A phenylalanine on one helix of the bacterial hydrogenase maturation factor HypA is the most distinctive residue of this site, and a 74-residue minibinder gathers side chains around its ring. All structures and outcomes here are computed, and none has been checked by experiment.

Target sequence: MSLAMNIVEIATQNGLAENAGKINMVELEIGSLAGVMVEALTFCFEAATKGTLAEGAALQINDVQAKAKCTKCGTLFFIQSHFDDCPDCGNPAAEIIQGMDLKIISITVDE

Starting binder: PSREEIRRLVEELRERAERSYEEHGGRDERAYMAFEKAGNPADMLEFLLTLEGFTEEEYQRMADMARRGLREVQ

The two are predicted to dock like this:
């Protein structure tokens, strides 16, 4: 099942739990290293919402830049790929502490 | 572009993702996560291919997305 279908399913379930007749917006937070192609996700969301409570809902996407901590010297740095070295000491082992996830932040519904 | 052409691009995307993972040796978690990054576009495009009623422009966007994913896997 695609990521878009999962998002639509979660939004629909939350809308039904709130007795909403329509979902107006779904807010996402997407990390820069989450492996998500935003254009593909947007296209899939539009297709997956047809005939559901979420049809026509806006998809709001907030980008989160990935940040890592060097395992050797502890330097915090924004990381652009899984393979970047620490800018301070050159250590190739960094712990990515944010920016690897997709999260549903909020869902806006009709009353 | 035809549905079959898009399906072949999606298959190539998955194959390149697996090859990229093998070339990086699978030696750490970051290499594995890069492999997963390529798989997500393929999953989304496969979902779209289960639906009907897309316009020719929409099929072109699917092909463009697959080609972009192929460039990013390298």

That phenylalanine is target F43, initially surrounded by binder L48, F54, E58, R61, M62 and M65. The binder's second helix also reaches target C44, G35 and H82, while its third extends to target M37 and E39. Each candidate is made from, and compared with, the working design, meaning the best so far. All substitutions are in the binder.

The first candidate changes E to D at position 58, and predicted binding is about the same. Both acids rest against target F43 from the third helix, so the extra length of glutamate appears unnecessary. The working design keeps E58.

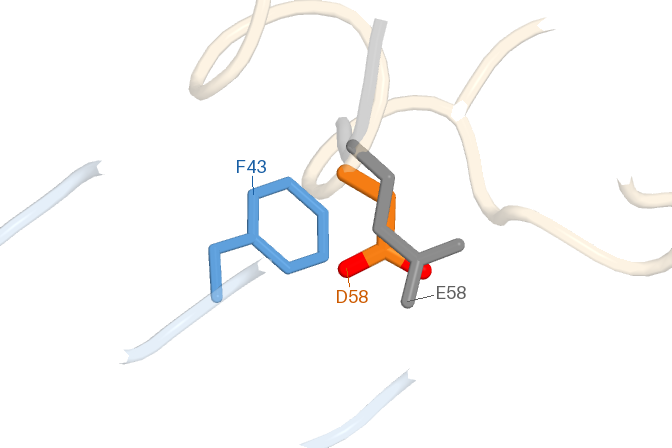
E to D at position 58 beside target F43, with the old side chain gray, the new one orange and target residues blue. Each close-up shows one of several predicted models, with close polar atoms joined by dashes; some don't hold up in repeat predictions, and the text doesn't count them.

K to A at position 37, in the second helix, leaves computed binding essentially level. Lysine only grazes target G35, as does alanine, so little contact is at stake. Binder F47 picks up target C44, but the substitution is not kept.

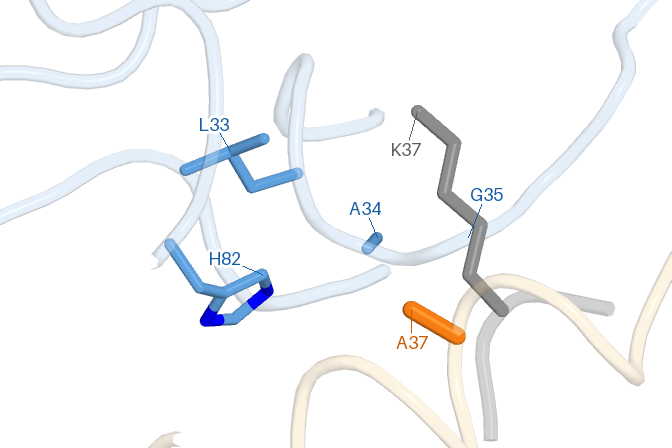
K to A at position 37, with target L33, A34, G35 and H82.

M to I at position 44 is predicted to impair binding. The methionine lies against target A40, L41 and C44, whereas the candidate has no reliable pose. Isoleucine branches close to the backbone and may fit this part of the second helix poorly. M44 stays.

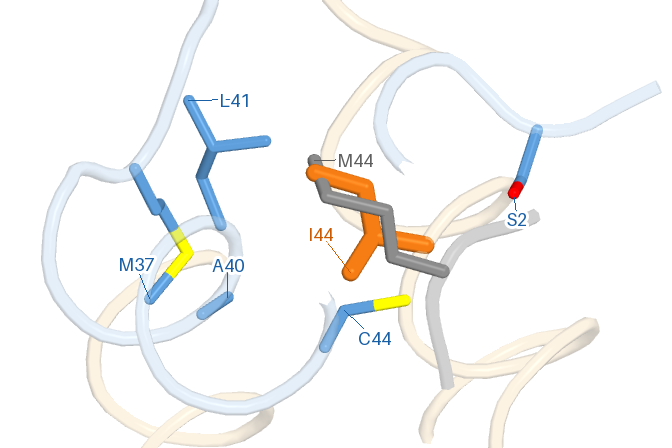
M to I at position 44, with target S2, M37, A40, L41 and C44.

With M to P at position 65 and R to K at position 68, predicted affinity falls. Binder M65 spans target M37, E39, A40 and F43, and binder R68 forms a salt bridge with target E39. The candidate cannot be placed with confidence and is dropped. Proline plausibly disrupts the third helix, though the lysine's share is unknown.

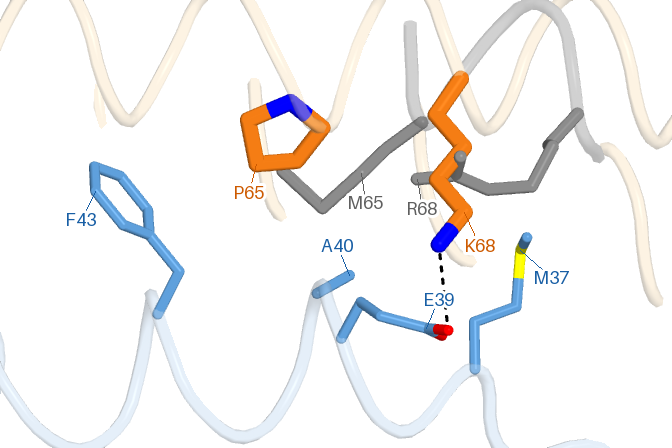
M to P at position 65 and R to K at position 68, with target M37, E39, A40 and F43.

R to N at position 30 makes little difference to predicted binding. Arginine touches target H82 and hydrogen-bonds to its backbone. Asparagine loses the bond but contacts target H82 and F83, which may compensate. R30 remains.

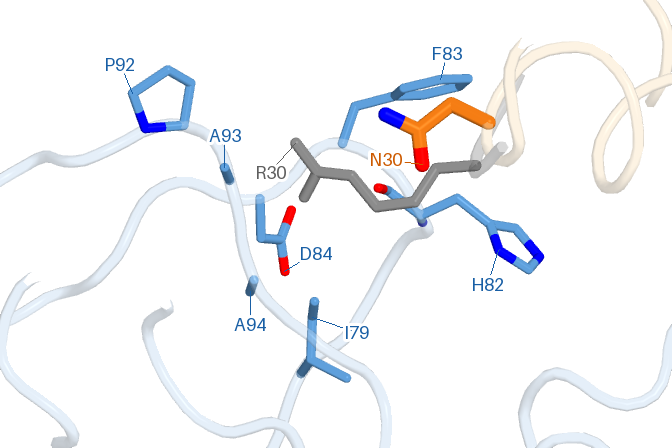
R to N at position 30, with target H82, F83 and neighbouring residues.

Computed binding goes down when M to R at position 44 accompanies M to F at position 65. Both methionines lie on the target helix bearing A40, and without them no dependable pose emerges. A long, positive side chain may be hard to accommodate at 44, but the pair does not separate the effects. It is discarded.

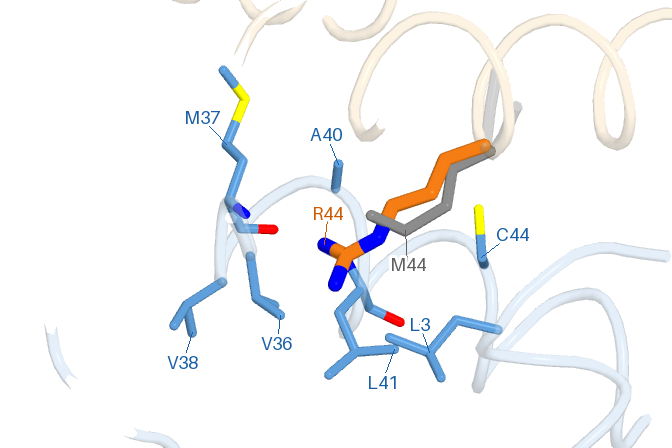
M to R at position 44, laid onto the earlier design's pose, with target L3, M37, A40, L41 and C44.

The next candidate combines M to F at position 33 with M to F at position 65, and predicted binding is stronger. Binder M33 touches only target H82, while F33 also reaches target L33 and G35. Binder F65 retains the methionine's partners, target M37, E39, A40 and F43. Broad, rigid rings may cover these surfaces better, although neither substitution can be credited alone. Both enter the working design, and this tolerance of F65 casts suspicion on R44 in the previous candidate.

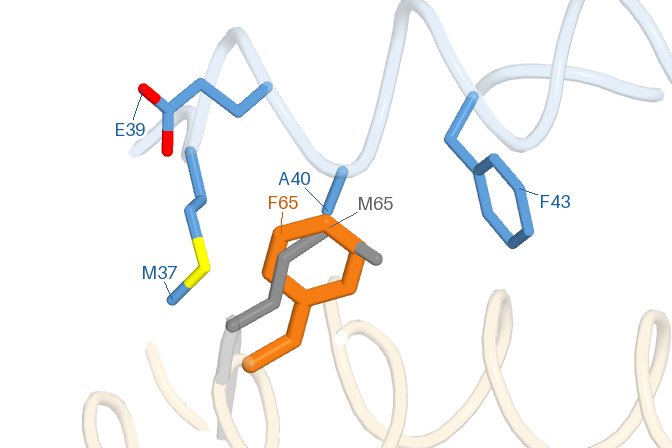
M to F at position 65, with target M37, E39, A40 and F43.

R to M at position 30 with M to V at position 62 makes predicted affinity fall sharply. In the working design, binder R30 meets target H82 and F83, and binder M62 meets target F43. The candidate has no trustworthy pose and is set aside. Since asparagine was tolerated at 30, the shorter, branched valine is a plausible cause, but it is not tested alone.

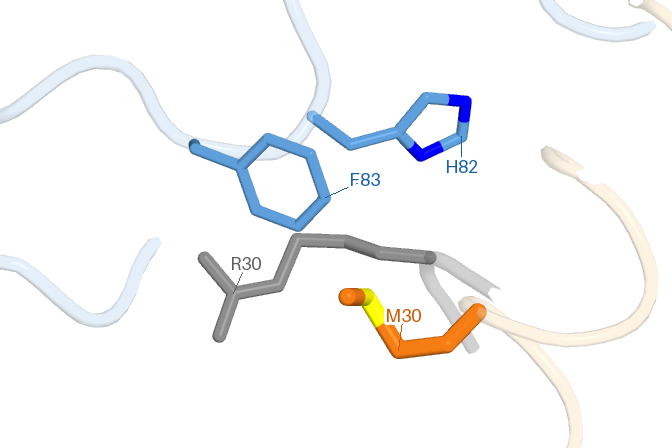
R to M at position 30, with target H82 and F83.

M to D at position 44 is predicted to improve binding. The side chain gives up target A40 and L41, keeps C44, and forms hydrogen bonds with target S2 and the backbone of L3 and A4. Binder N40 and D43 also gain contact with target L3 and M1, respectively. Backbone NH groups at the start of a helix lack their usual partners, so a short carboxylate probably caps the target's first helix. D44 is carried forward.

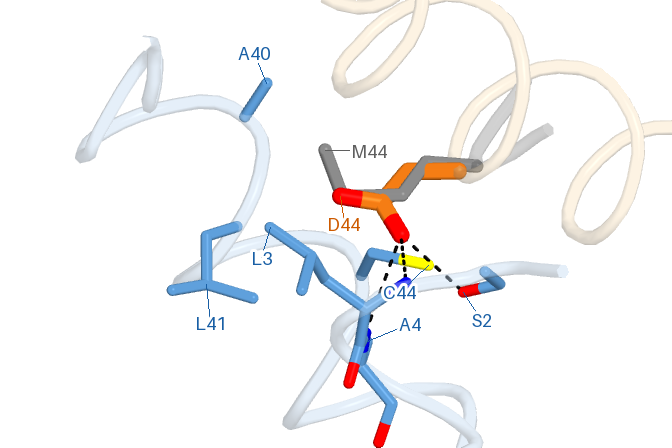
M to D at position 44, with target S2, L3, A4, A40, L41 and C44.

Pairing E to T at position 29 with D to M at position 44 gives weaker predicted binding. Binder E29 rests on target H82, which threonine only brushes. Methionine returns to target A40, L41 and C44 at the expense of the hydrogen bonds, and binder F33 and N40 lose contacts too. The result agrees with the preceding preference for aspartate, though threonine may contribute. Neither is kept.

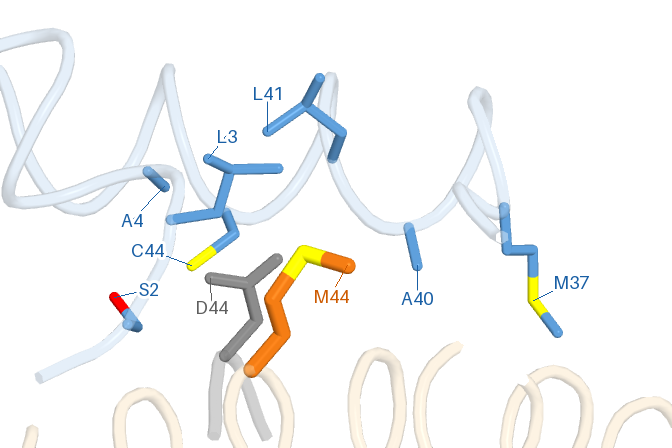
D to M at position 44, with target S2, L3, A4, A40, L41 and C44.

Predicted affinity falls with E to L at position 29 and F to M at position 47. Leucine leaves target H82 and scarcely reaches F83. Binder F47 covers target M5, C44 and A48, whereas methionine contacts target S2 and M5. The ring may bridge the two target helices better, but either substitution could be responsible. E29 and F47 stay.

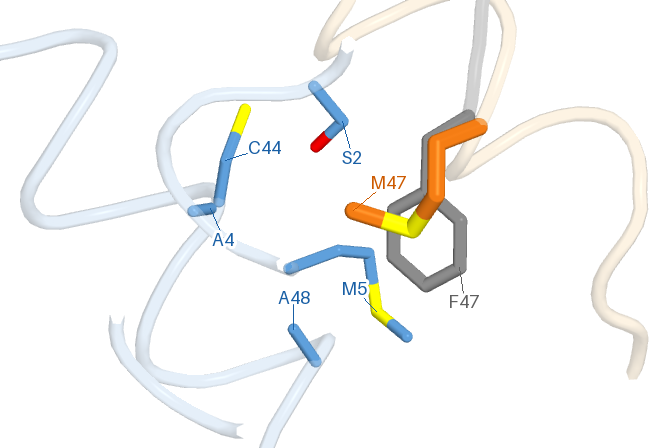
F to M at position 47, with target S2, A4, M5, C44 and A48.

For D to M at position 44 together with L to G at position 48, computed binding goes down steeply. The pair removes both the hydrogen-bonding aspartate and the leucine lying against target F43 and C44, and no convincing pose remains. Glycine offers no side chain and tends to destabilize helices, which may compound the loss of D44. The working design stands.

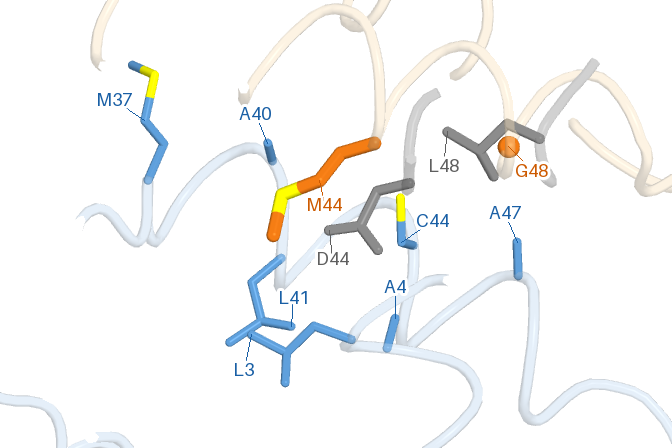
D to M at position 44 and L to G at position 48, with target L3, A4, A40, C44 and A47.

With I to V at position 6 and L to V at position 48, computed binding goes up. Position 6, in the first helix, has no persistent target contact in either form. Binder V48 keeps target C44 and trades F43 for A47. Binder L45 and L51 gain target C44 and A47, respectively, while binder P41 loses target M37 and binder F47 loses target C44. A smaller nonpolar side chain at 48 may let the helices settle differently, although an indirect effect from position 6 is possible. Both valines are adopted.

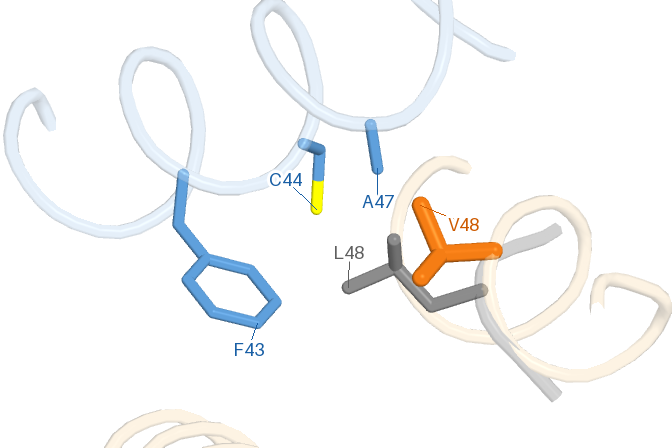
L to V at position 48, with target F43, C44 and A47.

F to Y at position 65 is predicted to impair binding. Tyrosine touches the same target residues, M37, E39, A40 and F43, and binder P41 and F54 even gain contacts, so the contacts do not explain the decline. The added hydroxyl may be poorly accommodated on this largely nonpolar patch. F65 is retained.

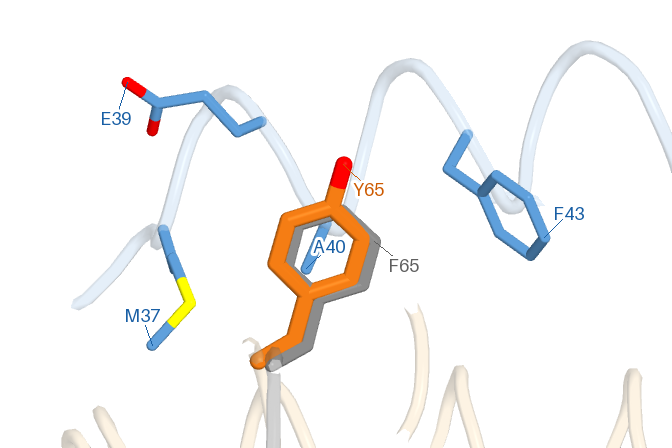
F to Y at position 65, with target M37, E39, A40 and F43.

Predicted binding is weaker after E to Q at position 29 and F to W at position 65. Binder E29 contacts target H82 and F83, while glutamine only skims target H82, I96 and M100. Tryptophan keeps the phenylalanine's partners, but binder L45, V48 and R61 lose target C44, A47 and F43, respectively, despite gains at binder P41 and F54. The larger ring may displace its neighbours, though its effect is not isolated. The candidate is dropped.

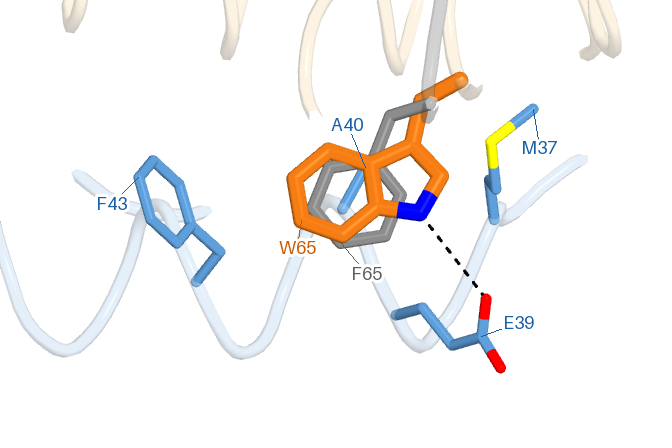
F to W at position 65, with target M37, E39, A40 and F43.

Predicted affinity rises with P to V at position 41. Proline sits at the edge of contact with target M37 and A40, while valine settles against M37. Binder K37 gains target V36 and M37, though binder L45 loses target C44. Valine probably supplies better nonpolar contact, and it restores a backbone NH within the second helix. V41 joins the working design.

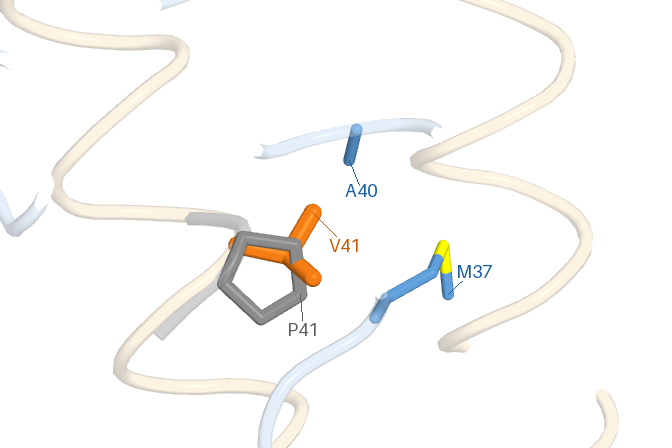
P to V at position 41, with target M37 and A40.

D to E at position 43 leaves predicted affinity about where it was. Both acids hydrogen-bond to the backbone of target M1. Glutamate loses the packing against that residue, perhaps offset by new contacts from binder V41 and L45. D43 stays.

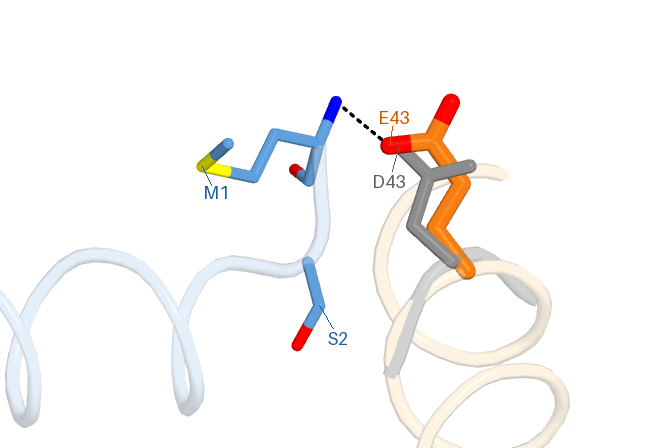
D to E at position 43, with target M1 and S2.

R to Q at position 68 has no clear effect on computed binding. Glutamine keeps the contact with target M37 but loses the salt bridge with target E39, suggesting that this charge pair contributes little. The working design keeps R68.

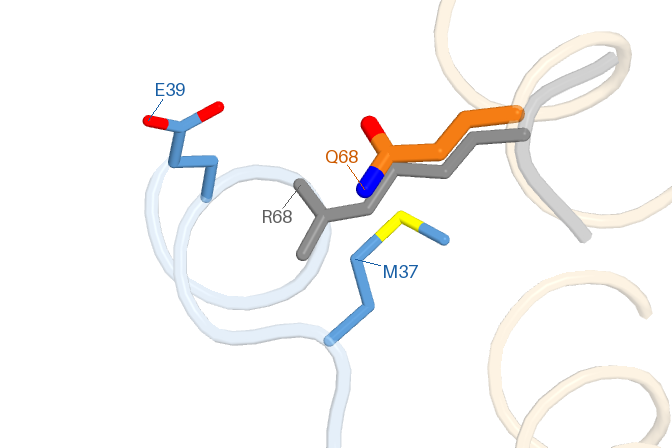
R to Q at position 68, with target M37 and E39.

The best design overall carries V6, F33, V41, D44, V48 and F65. Its predicted binding is far stronger than that of the starting binder, and its interface is modelled with confidence.

Final binder: PSREEVRRLVEELRERAERSYEEHGGRDERAYFAFEKAGNVADDLEFVLTLEGFTEEEYQRMADFARRGLREVQ

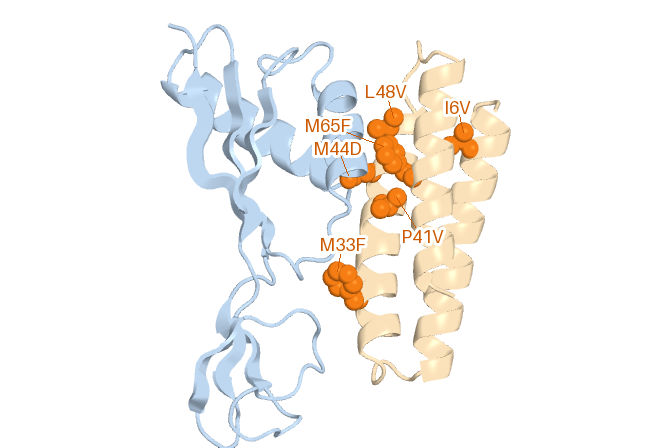
The final complex, with the target pale blue, the binder pale orange and side chains that differ from the start as orange spheres.

The predictions favor a binder that combines a polar anchor at the target's N terminus with nonpolar cover along the helix bearing target F43. Aspartate at binder position 44 provides the anchor, bonding to target S2, L3 and A4, and valine at 41 covers target M37. Phenylalanine at 65 spans target M37 to F43 and is preferred to tyrosine. Paired substitutions give less certain support to phenylalanine at 33 beside target L33, G35 and H82, phenylalanine at 47 over target M5 and A48, valine at 48 against target C44 and A47, methionine at 62 on target F43, and glutamate at 29 by target H82. Binder positions 30, 37, 43, 58 and 68 each tolerate the one replacement tested alone. The predictions disfavor isoleucine at 44 and, with the same caution about pairs, arginine at 44, glycine at 48, valine at 62, and proline or tryptophan at 65.